Design review of a nanobody against a DNA-directed DNA polymerase

The starting design was a 126-residue nanobody modelled against a DNA-directed DNA polymerase from jawed vertebrates, possibly a single domain of it.

Target sequence: MPFLLYMTDFSHVELRILAHFTSDPELLKLFQEPELPDVFSTLACQWKGISVDQVKSADREQAKRIVYAVVYGAGCERLSECLGISAGQASQFIESFLQKYKEVRTFTQRTIQQCHQQGYSVSLMGRKRPLPHINSYDYTSRNQAERQAVNFVVQGSAADICKMAMIKIFTCVASSSSLTARLVAQIHDELLFEVEDTQIQELAGLVKTTMESLQSMEALGVQLKVPLKVSLTHGKSWSSMKAL

Starting nanobody: QVQLVETGGGLVQPGGSLRLSCTASGFTIDDYESRWVRQAPGKGLEWLSGISGPGGRTTYADSVKGRFTISRDNAKNTLYLQMNSLQPDDTAVYFCAAVDSRGEDYGYVIIRKIYWGQGTQVTVSS

In silico complex, binder last:
Amino acid sequence: MPFLLYMTDFSHVELRILAHFTSDPELLKLFQEPELPDVFSTLACQWKGISVDQVKSADREQAKRIVYAVVYGAGCERLSECLGISAGQASQFIESFLQKYKEVRTFTQRTIQQCHQQGYSVSLMGRKRPLPHINSYDYTSRNQAERQAVNFVVQGSAADICKMAMIKIFTCVASSSSLTARLVAQIHDELLFEVEDTQIQELAGLVKTTMESLQSMEALGVQLKVPLKVSLTHGKSWSSMKAL
Amino acid sequence: QVQLVETGGGLVQPGGSLRLSCTASGFTIDDYESRWVRQAPGKGLEWLSGISGPGGRTTYADSVKGRFTISRDNAKNTLYLQMNSLQPDDTAVYFCAAVDSRGEDYGYVIIRKIYWGQGTQVTVSS
């Protein structure tokens, strides 16, 4: 029987977490069911005021880099280098994004203010990151700490959720009496299984139920405002590979 | 029909270099997330490196960072792995893989397809 490889990858998790924390109506619309098929093309349309038929690969890549500059706290000079544009143009792109998604600025300011008061940022799951330079008199050190504070709230929360989801998916697959799936590799945010072709739908159903359960994390008192999504990727098994 | 074919494997002495190639047919490689993976004798699979997107963003496993370089040539529809400072424990079968950058959205799950090459042997030995 042919073996199929199954792999999980988390779709746009940082942007989904940003939408959750900001409650920005325009960000939340990106993840309304049914979701539009390409979030970054959708953002390019909204940001540039062009139709989806006019979106080119470069427009999509620009939108993606602007989003990650905001989420990861990259400054306009870093974005300028990545896009091959002036720092002034990079600043205008970031400002245009923040004017479209107005609650992002409010969230950022609130997060920085809380970090100034307590000296750390806190992820969705309560994990703390100390930021010793958050009250530094040096503008460069303080500005970097402020960006790191925001980045940790978003990216740290996303990392925690992805890790919990991977553990739950692995545990559910390993404890199933009907699945013959076998873990082949774990690489960062991905799990690779061998699974029989006839069991792909059962595996997909198990993963879907697990991801649904993560949206309402009752033990943490958290109800996510957007769904979490995982990619299931399948193809032929490696016929020359040794069984693990 | 979608196909990936690895070439460039062989025997090399410790400290030597090899460049592996993976040529795609039946699809355009820049539409895919491409990866290199290896399997040493008696060992499990080890992910090594990935390249994705039009800008070619690369990632590396710690075990090969600084020694291996992933690249692609979209005009030739080919993925490369430059391997430098090879040691005997780099001996393995090396596979390339391509994952469709987009998937079909079914609620909490996005379905994607992966294609594998058949592998090329690299042996590092005196």
């Amino acid at each position: 029987m042919p073996f199929l490889l199954y792999m999980t990858d988390f779709s746009h998790v940082e942007l989904r977490i940003l939408a959750h924390f900001t409650s920005d109506p325009e960000l939340l619309k990106l993840f309304q069911e049914p979701e539009l098929p390409d979030v970054f093309s959708t953002l390019a349309c909204q940001w540039k005021g062009i139709s989806v038929d006019q979106v080119k690969s470069a427009d999509r890549e620009q939108a993606k880099r602007i989003v990650y500059a905001v989420v990861y706290g990259a400054g306009c000079e870093r974005l300028s280098e990545c896009l091959g544009i002036s720092a002034g143009q990079a600043s205008q792109f970031i400002e245009s994004f923040l004017q479209k998604y107005k609650e992002v600025r409010t969230f950022t300011q609130r997060t920085i203010q809380q970090c100034h008061q307590q000296g750390y940022s806190v992820s969705l799951m309560g994990r703390k990151r100390p930021l010793p330079h958050i009250n530094s008199y040096d503008y460069t050190s303080r500005n970097q700490a402020e960006r790191q504070a925001v980045n940790f709230v978003v990216q740290g929360s996303a990392a925690d959720i992805c890790k919990m989801a991977m553990i739950k998916i692995f545990t559910c697959v390993a404890s199933s009496s009907s699945l013959t799936a076998r873990l082949v590799a774990q690489i960062h945010d991905e799990l690779l299984f061998e699974v029989e072709d006839t069991q792909i739908q059962e595996l997909a159903g198990l993963v879907k139920t697990t991801m649904e359960s993560l949206q309402s994390m009752e033990a943490l008192g958290v109800q996510l405002k957007v769904p979490l999504k995982v990619s299931l990727t399948h193809g032929k098994s490696w016929s020359s590979m040794k069984a693990l | 029909q979608v196909q990936l074919v690895e070439t460039g494997g062989g025997l090399v002495q410790p400290g030597g270099s090899l460049r592996l190639s993976c040529t795609a047919s039946g699809f355009t490689i820049d539409d895919y997330e491409s990866r290199w993976v290896r399997q040493a004798p008696g060992k499990g699979l080890e992910w090594l490196s990935g390249i994705s997107g039009p800008g070619g963003r690369t990632t590396y496993a710690d075990s090969v960072k600084g020694r291996f370089t992933i690249s692609r040539d979209n005009a030739k529809n080919t993925l490369y792995l430059q391997m430098n400072s090879l040691q005997p424990d780099d001996t393995a079968v090396y596979f390339c893989a391509a994952v469709d950058s987009r998937g079909e959205d079914y609620g909490y799950v996005i379905i994607r397809k992966i294609y594998w090459g058949q592998g090329t042997q690299v042996t590092v030995s005196s």

Numbering runs sequentially along each chain, not by an antibody scheme. All structures and effects on binding were computational predictions, and none was measured.

The nanobody's CDR3 loop lay along a target strand, with Tyr108, Ile110, Arg112 and Ile114 making backbone hydrogen bonds to a stretch formed by target Val230, Leu232 and His234. Framework residues Val37, Leu45, Phe95 and Trp116 covered the patch around target Trp238 and Met241. Binder Arg35 and Asp105 formed salt bridges with target Glu190 and Lys229, respectively. Every swap below was made in the nanobody, on the best design so far, called the current lead.

Trial 1 changed Ile110 to Leu. The isoleucine had rested against target Lys229 and Ser231. The change was predicted to hurt binding and was dropped. No reliable pose emerged, but isoleucine's beta-branched side chain may suit a paired strand better than leucine's.

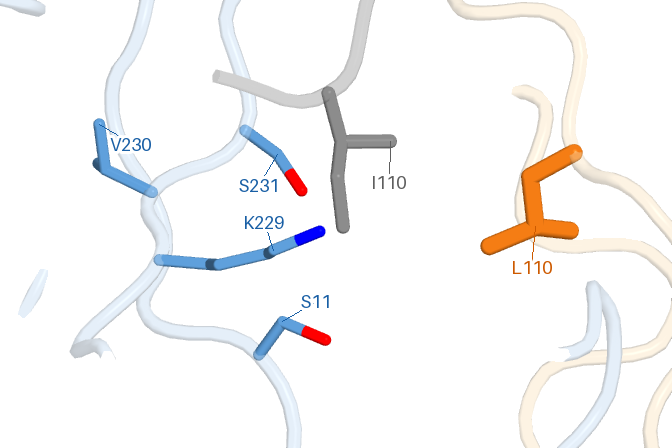
Ile110 to Leu, overlaid on the earlier pose near target Lys229 and Ser231, with the old side chain gray, the new one orange and target residues blue. Here and below, any dashes link polar atoms that lie close in one sampled model; a bond that most other predictions lack is treated as absent in the text.

Trial 2 combined Ile110 to Tyr with Arg112 to Tyr. Both old residues had touched target Ser231, and the arginine also reached Thr233. Applied to the current lead, the pair disfavored binding in the model. The variant could not be placed confidently. Bulky rings may have crowded the strand, though neither swap was tested alone.

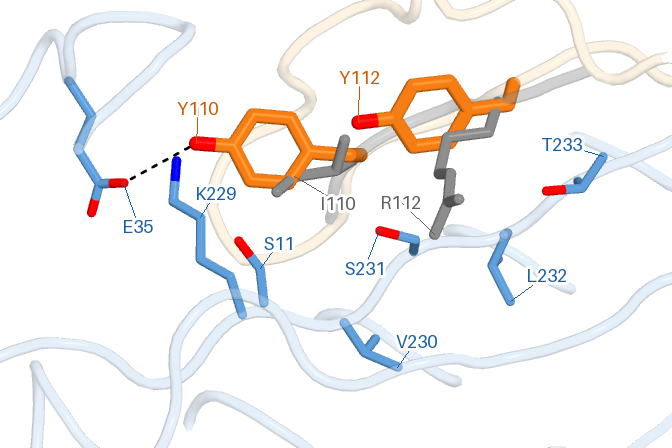
Ile110 to Tyr and Arg112 to Tyr, beside target Lys229, Ser231 and Thr233.

Trial 3 paired Val109 to Trp with Arg112 to Thr. The valine had nestled among target Val207, Lys208 and Leu232, while the arginine lay over Ser231 and Thr233. This was a predicted loss for binding. The new contacts were uncertain, but tryptophan may have been too large for the valine's niche.

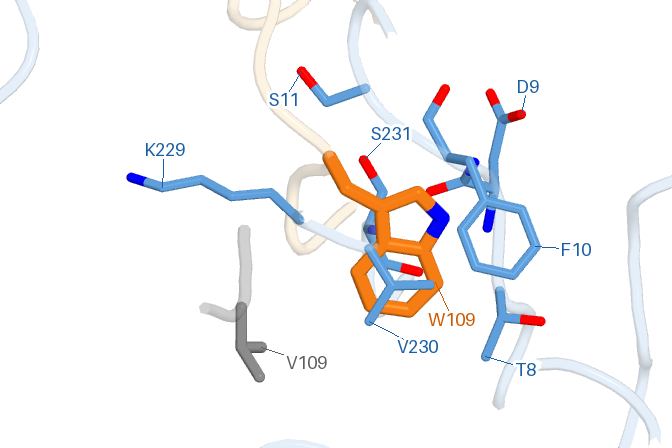
Val109 to Trp, overlaid on the earlier pose near target Asp9, Phe10 and Val230.

Trial 4 changed Tyr108 to Ile. The tyrosine had contacted target Lys208, Met211, Glu212 and Pro227 and hydrogen-bonded to Gln215. One would expect this variant to bind more weakly than the current lead. Its pose was unresolved, though a purely hydrocarbon side chain plausibly suited this partly polar site poorly.

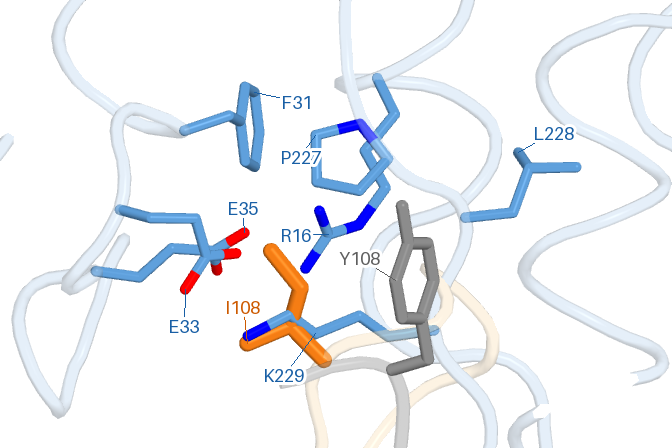
Tyr108 to Ile, overlaid on the earlier pose near target Pro227, Leu228 and Lys229.

Trial 5 changed Arg112 to Lys, at the position lying over target Ser231 and Thr233. The swap was computed to be affinity-neutral, and arginine stayed. Lysine kept the same packing and backbone bonds, suggesting that either long, positive side chain could serve.

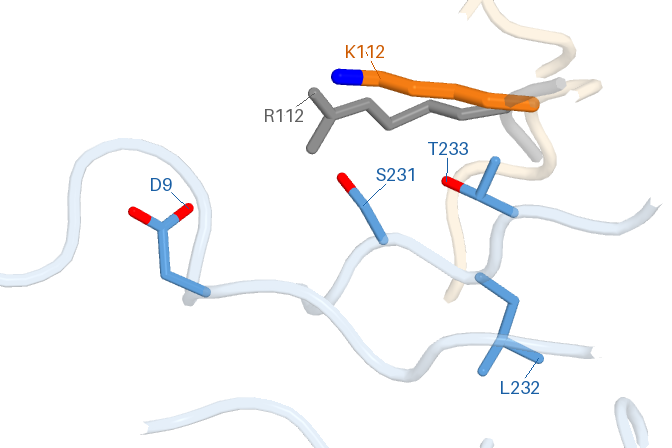
Arg112 to Lys, beside target Asp9, Ser231 and Thr233.

Trial 6 combined Tyr106 to His with Ile111 to Tyr. The tyrosine had grazed target Lys208, and the isoleucine had leaned on Leu232. The change was predicted to be neutral for binding and was not kept. Without a dependable pose, the contacts could not explain this tolerance.

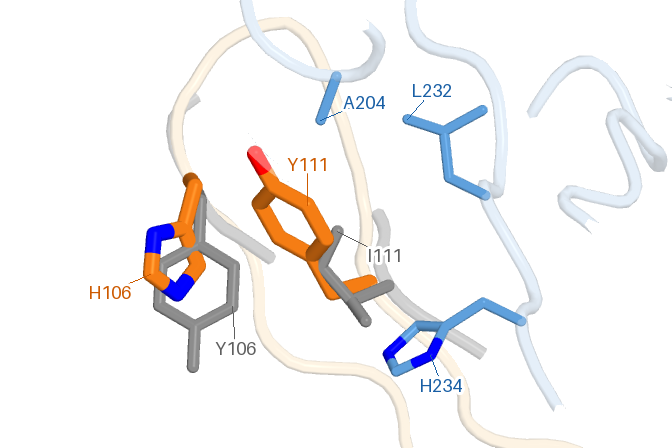
Tyr106 to His and Ile111 to Tyr, with target Ala204, Leu232 and His234.

Trial 7 changed Tyr108 to Asp, replacing the ring that lay against target Met211 and Glu212. In the prediction, this disfavored binding relative to the current lead. No trustworthy pose resulted, but a negative charge near target Glu212 may have been repelled.

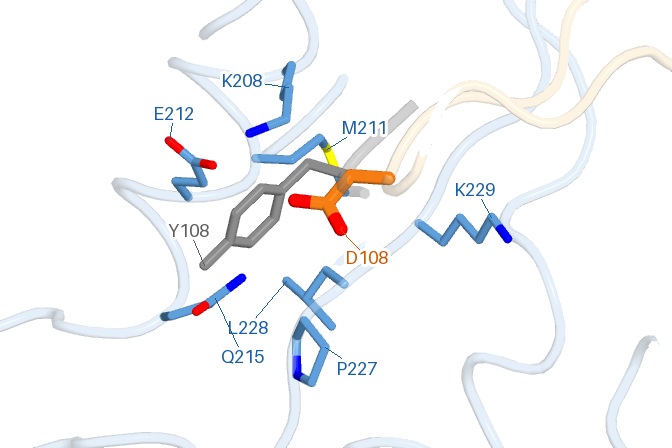
Tyr108 to Asp, among target Lys208, Met211, Glu212 and Gln215.

Trial 8 paired Tyr108 to Asn, at that same site, with Lys113 to Arg, where lysine had touched target His234. The pair was a predicted gain for binding, and both swaps were carried forward. Asn108 kept only the contact with target Met211 and the backbone bond to Val230, while Arg113 stayed on His234. Binder Tyr106 settled onto target Ala204 and Lys208, and target Trp238 gained contact with binder Gln118 while losing Leu45. A small, neutral polar residue at 108 may have let the loop seat better, but the arginine could equally deserve the credit.

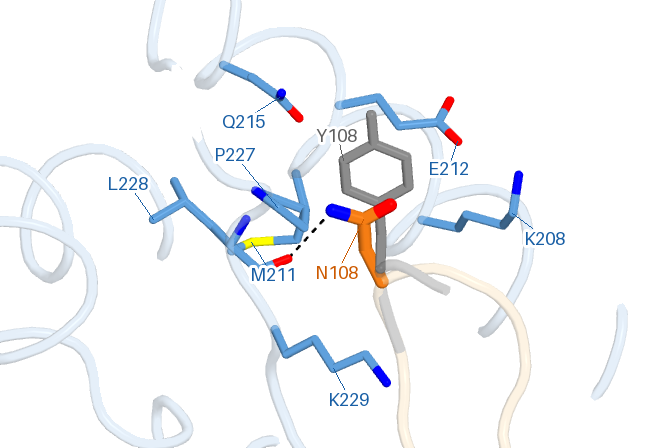
Tyr108 to Asn, among target Met211, Glu212, Gln215 and Pro227.

Trial 9 changed Ile114 to Leu. In the new lead, the isoleucine had touched target Tyr6, Thr233 and His234. The variant would be expected to bind more weakly. Its placement was uncertain, but since the residues are equal in size, shape probably mattered.

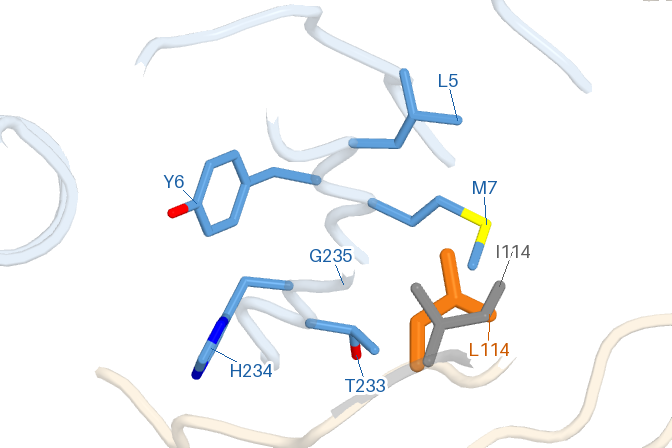
Ile114 to Leu, beside target Tyr6, Thr233 and His234.

Trial 10 combined Val109 to Leu with Ile111 to Phe. The valine had sat against target Val207, Lys208 and Leu232, whereas the isoleucine only brushed Ala204, Leu232 and His234. Predicted affinity fell sharply, and no reliable pose emerged. As in trial 3, enlarging residue 109 may have overfilled its niche, although a second swap again clouded the cause.

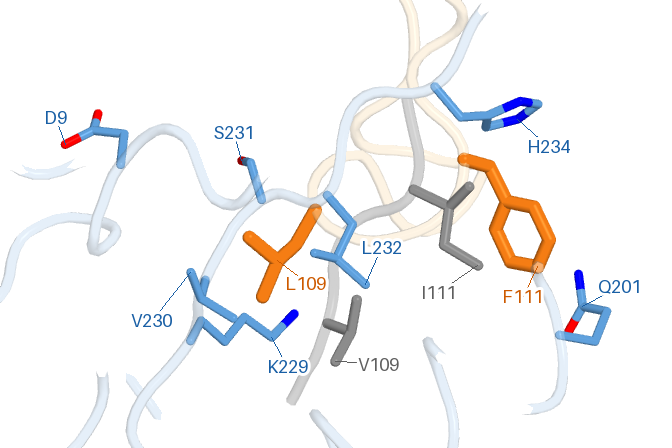
Val109 to Leu and Ile111 to Phe, overlaid on the earlier pose near target Val230, Leu232 and His234.

Trial 11 paired Tyr106 to Pro with Arg112 to Asp. The tyrosine had covered target Ala204, Gly205 and Lys208, and the arginine had touched Thr233 within the strand pairing. The change was predicted to hurt binding severely. The new contacts were unresolved. Proline may have distorted the loop, and aspartate, a poor strand former, reversed the charge at 112.

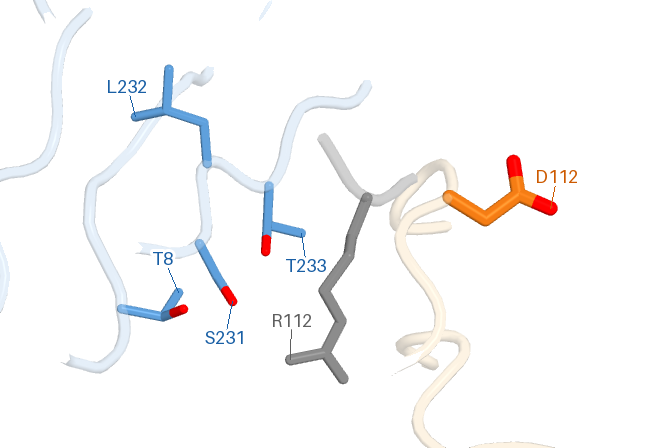
Arg112 to Asp, overlaid on the earlier pose near target Ser231, Leu232 and Thr233.

Trial 12 combined Asn108 to Met with Arg113 to Leu, replacing residues that touched target Met211 and His234, respectively. Applied to the current lead, the pair strongly disfavored modelled binding. The variant had no dependable pose. These positions may prefer polar side chains, but their effects could not be separated.

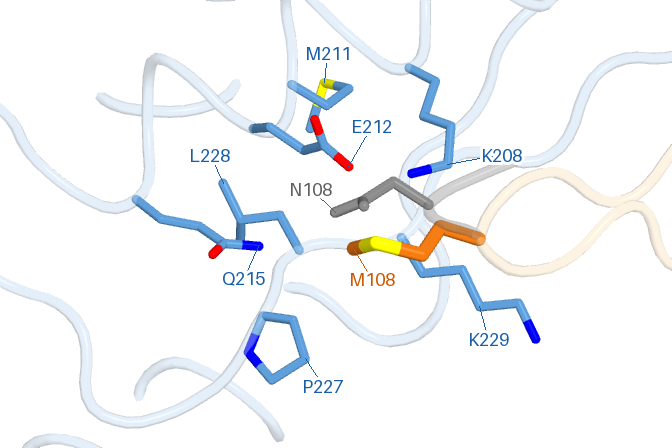
Asn108 to Met, among target Met211, Glu212 and Gln215.

Trial 13 changed Tyr32 to Gly in CDR1 and Thr59 to Phe in CDR2. Neither old residue had touched the target consistently. This was a large predicted gain for binding, and both swaps were kept. The pose shifted, with Phe59 and binder Trp47 meeting target His188, Gly32 skimming target Asp9, and binder Asp31 forming a salt bridge with target Lys64.

The shift also brought binder Glu33 near the like-charged target Glu190. Binder Gln39 lost its hydrogen bond to target Lys242, and Arg112 and Ile114 gave up some packing on the target strand. Aromatic packing around His188 and the new salt bridge plausibly outweighed these costs, perhaps with glycine making room, but neither swap was isolated.

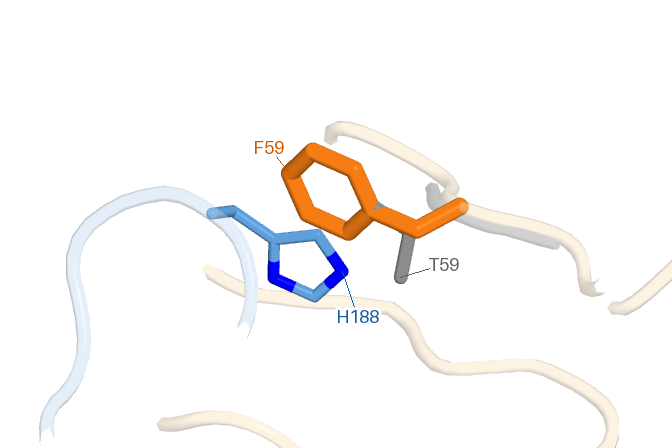
Thr59 to Phe beside target His188, with the old binder overlaid on the new pose.

Trial 14 changed Ile114 to Phe. By then the isoleucine touched target Thr233 and made a backbone bond to His234. One would expect this variant to bind more tightly, and it became the current lead. Phenylalanine kept that bond and spread across target Leu5, Thr233, His234 and Gly235, although binder Tyr106 lost contact with target Gly205. The flat ring probably covered surface that neither isoleucine nor leucine could reach.

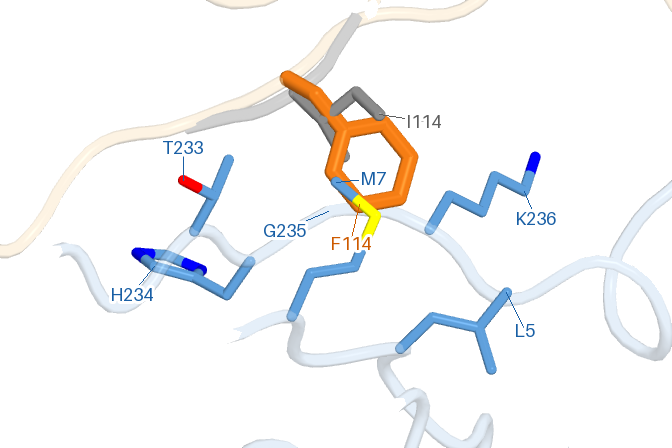
Ile114 to Phe, beside target Leu5, Thr233, His234 and Gly235.

Trial 15 paired Asp31 to Arg with Asp105 to Glu. The aspartates had formed salt bridges with target Lys64 and Lys229, respectively. The pair reduced computed affinity and was dropped. Glu105 kept its bridge, but Arg31 found no stable partner. Binder Pro54 left target Lys64 and Tyr68, and binder Arg57 lost its bridge to target Asp189. New contacts from binder Tyr106 to target Gly205 and from binder Asn108 to target Lys229 did not compensate. Charge reversal beside Lys64 was the likelier cause.

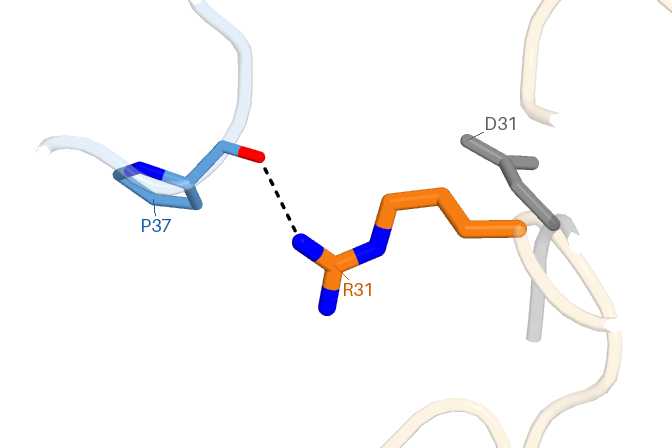
Asp31 to Arg near target Pro37, with the old binder overlaid on the new pose.

Trial 16 changed Asn108 to Arg. The asparagine had retained only its backbone bond to target Val230. The change was predicted to be neutral for binding, so asparagine stayed. Arginine kept that bond, formed a salt bridge with the target's Glu33, touched its Glu212 and Pro227, and hydrogen-bonded to its Gln215. Binder Ile110 also regained target Ser231. These additions brought no clear benefit, perhaps because ordering and desolvating a long side chain offset them.

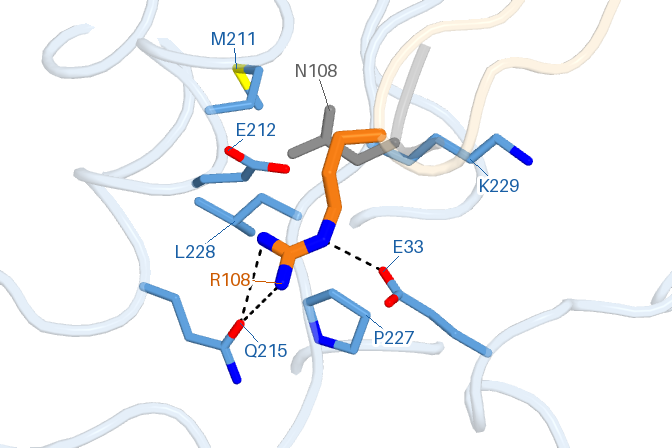
Asn108 to Arg, among target Glu33, Glu212, Gln215 and Pro227.

The best design overall came from trial 14 and carried Tyr32 to Gly, Thr59 to Phe, Tyr108 to Asn, Lys113 to Arg and Ile114 to Phe. It was predicted to bind far better than the start, with moderate confidence in the modelled interface.

Final nanobody: QVQLVETGGGLVQPGGSLRLSCTASGFTIDDGESRWVRQAPGKGLEWLSGISGPGGRTFYADSVKGRFTISRDNAKNTLYLQMNSLQPDDTAVYFCAAVDSRGEDYGNVIIRRFYWGQGTQVTVSS

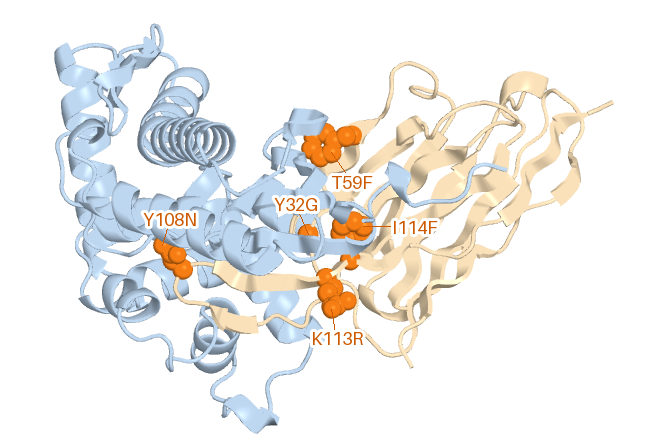
The final complex, with the target pale blue, the binder pale orange and side chains that differ from the start as orange spheres.

Overall, the predictions favored a binder whose CDR3 paired with the target strand from Val230 to His234 while hydrophobic framework residues covered target Trp238 and Met241. Along that loop they favored a compact valine at 109, isoleucine at 110, a long positive side chain at 112 and phenylalanine at 114. Asparagine or arginine served at 108, alongside arginine at 113. Elsewhere they favored Phe59 against target His188, introduced together with Gly32, and acidic residues at 31 and 105 facing target Lys64 and Lys229. They disfavored leucine at 110 or 114 and isoleucine or aspartate at 108. On the weaker evidence of paired swaps, they also argued against extra bulk at 109, proline at 106, losing the positive charge at 112, hydrophobic residues at 108 and 113 together, and a positive charge at 31.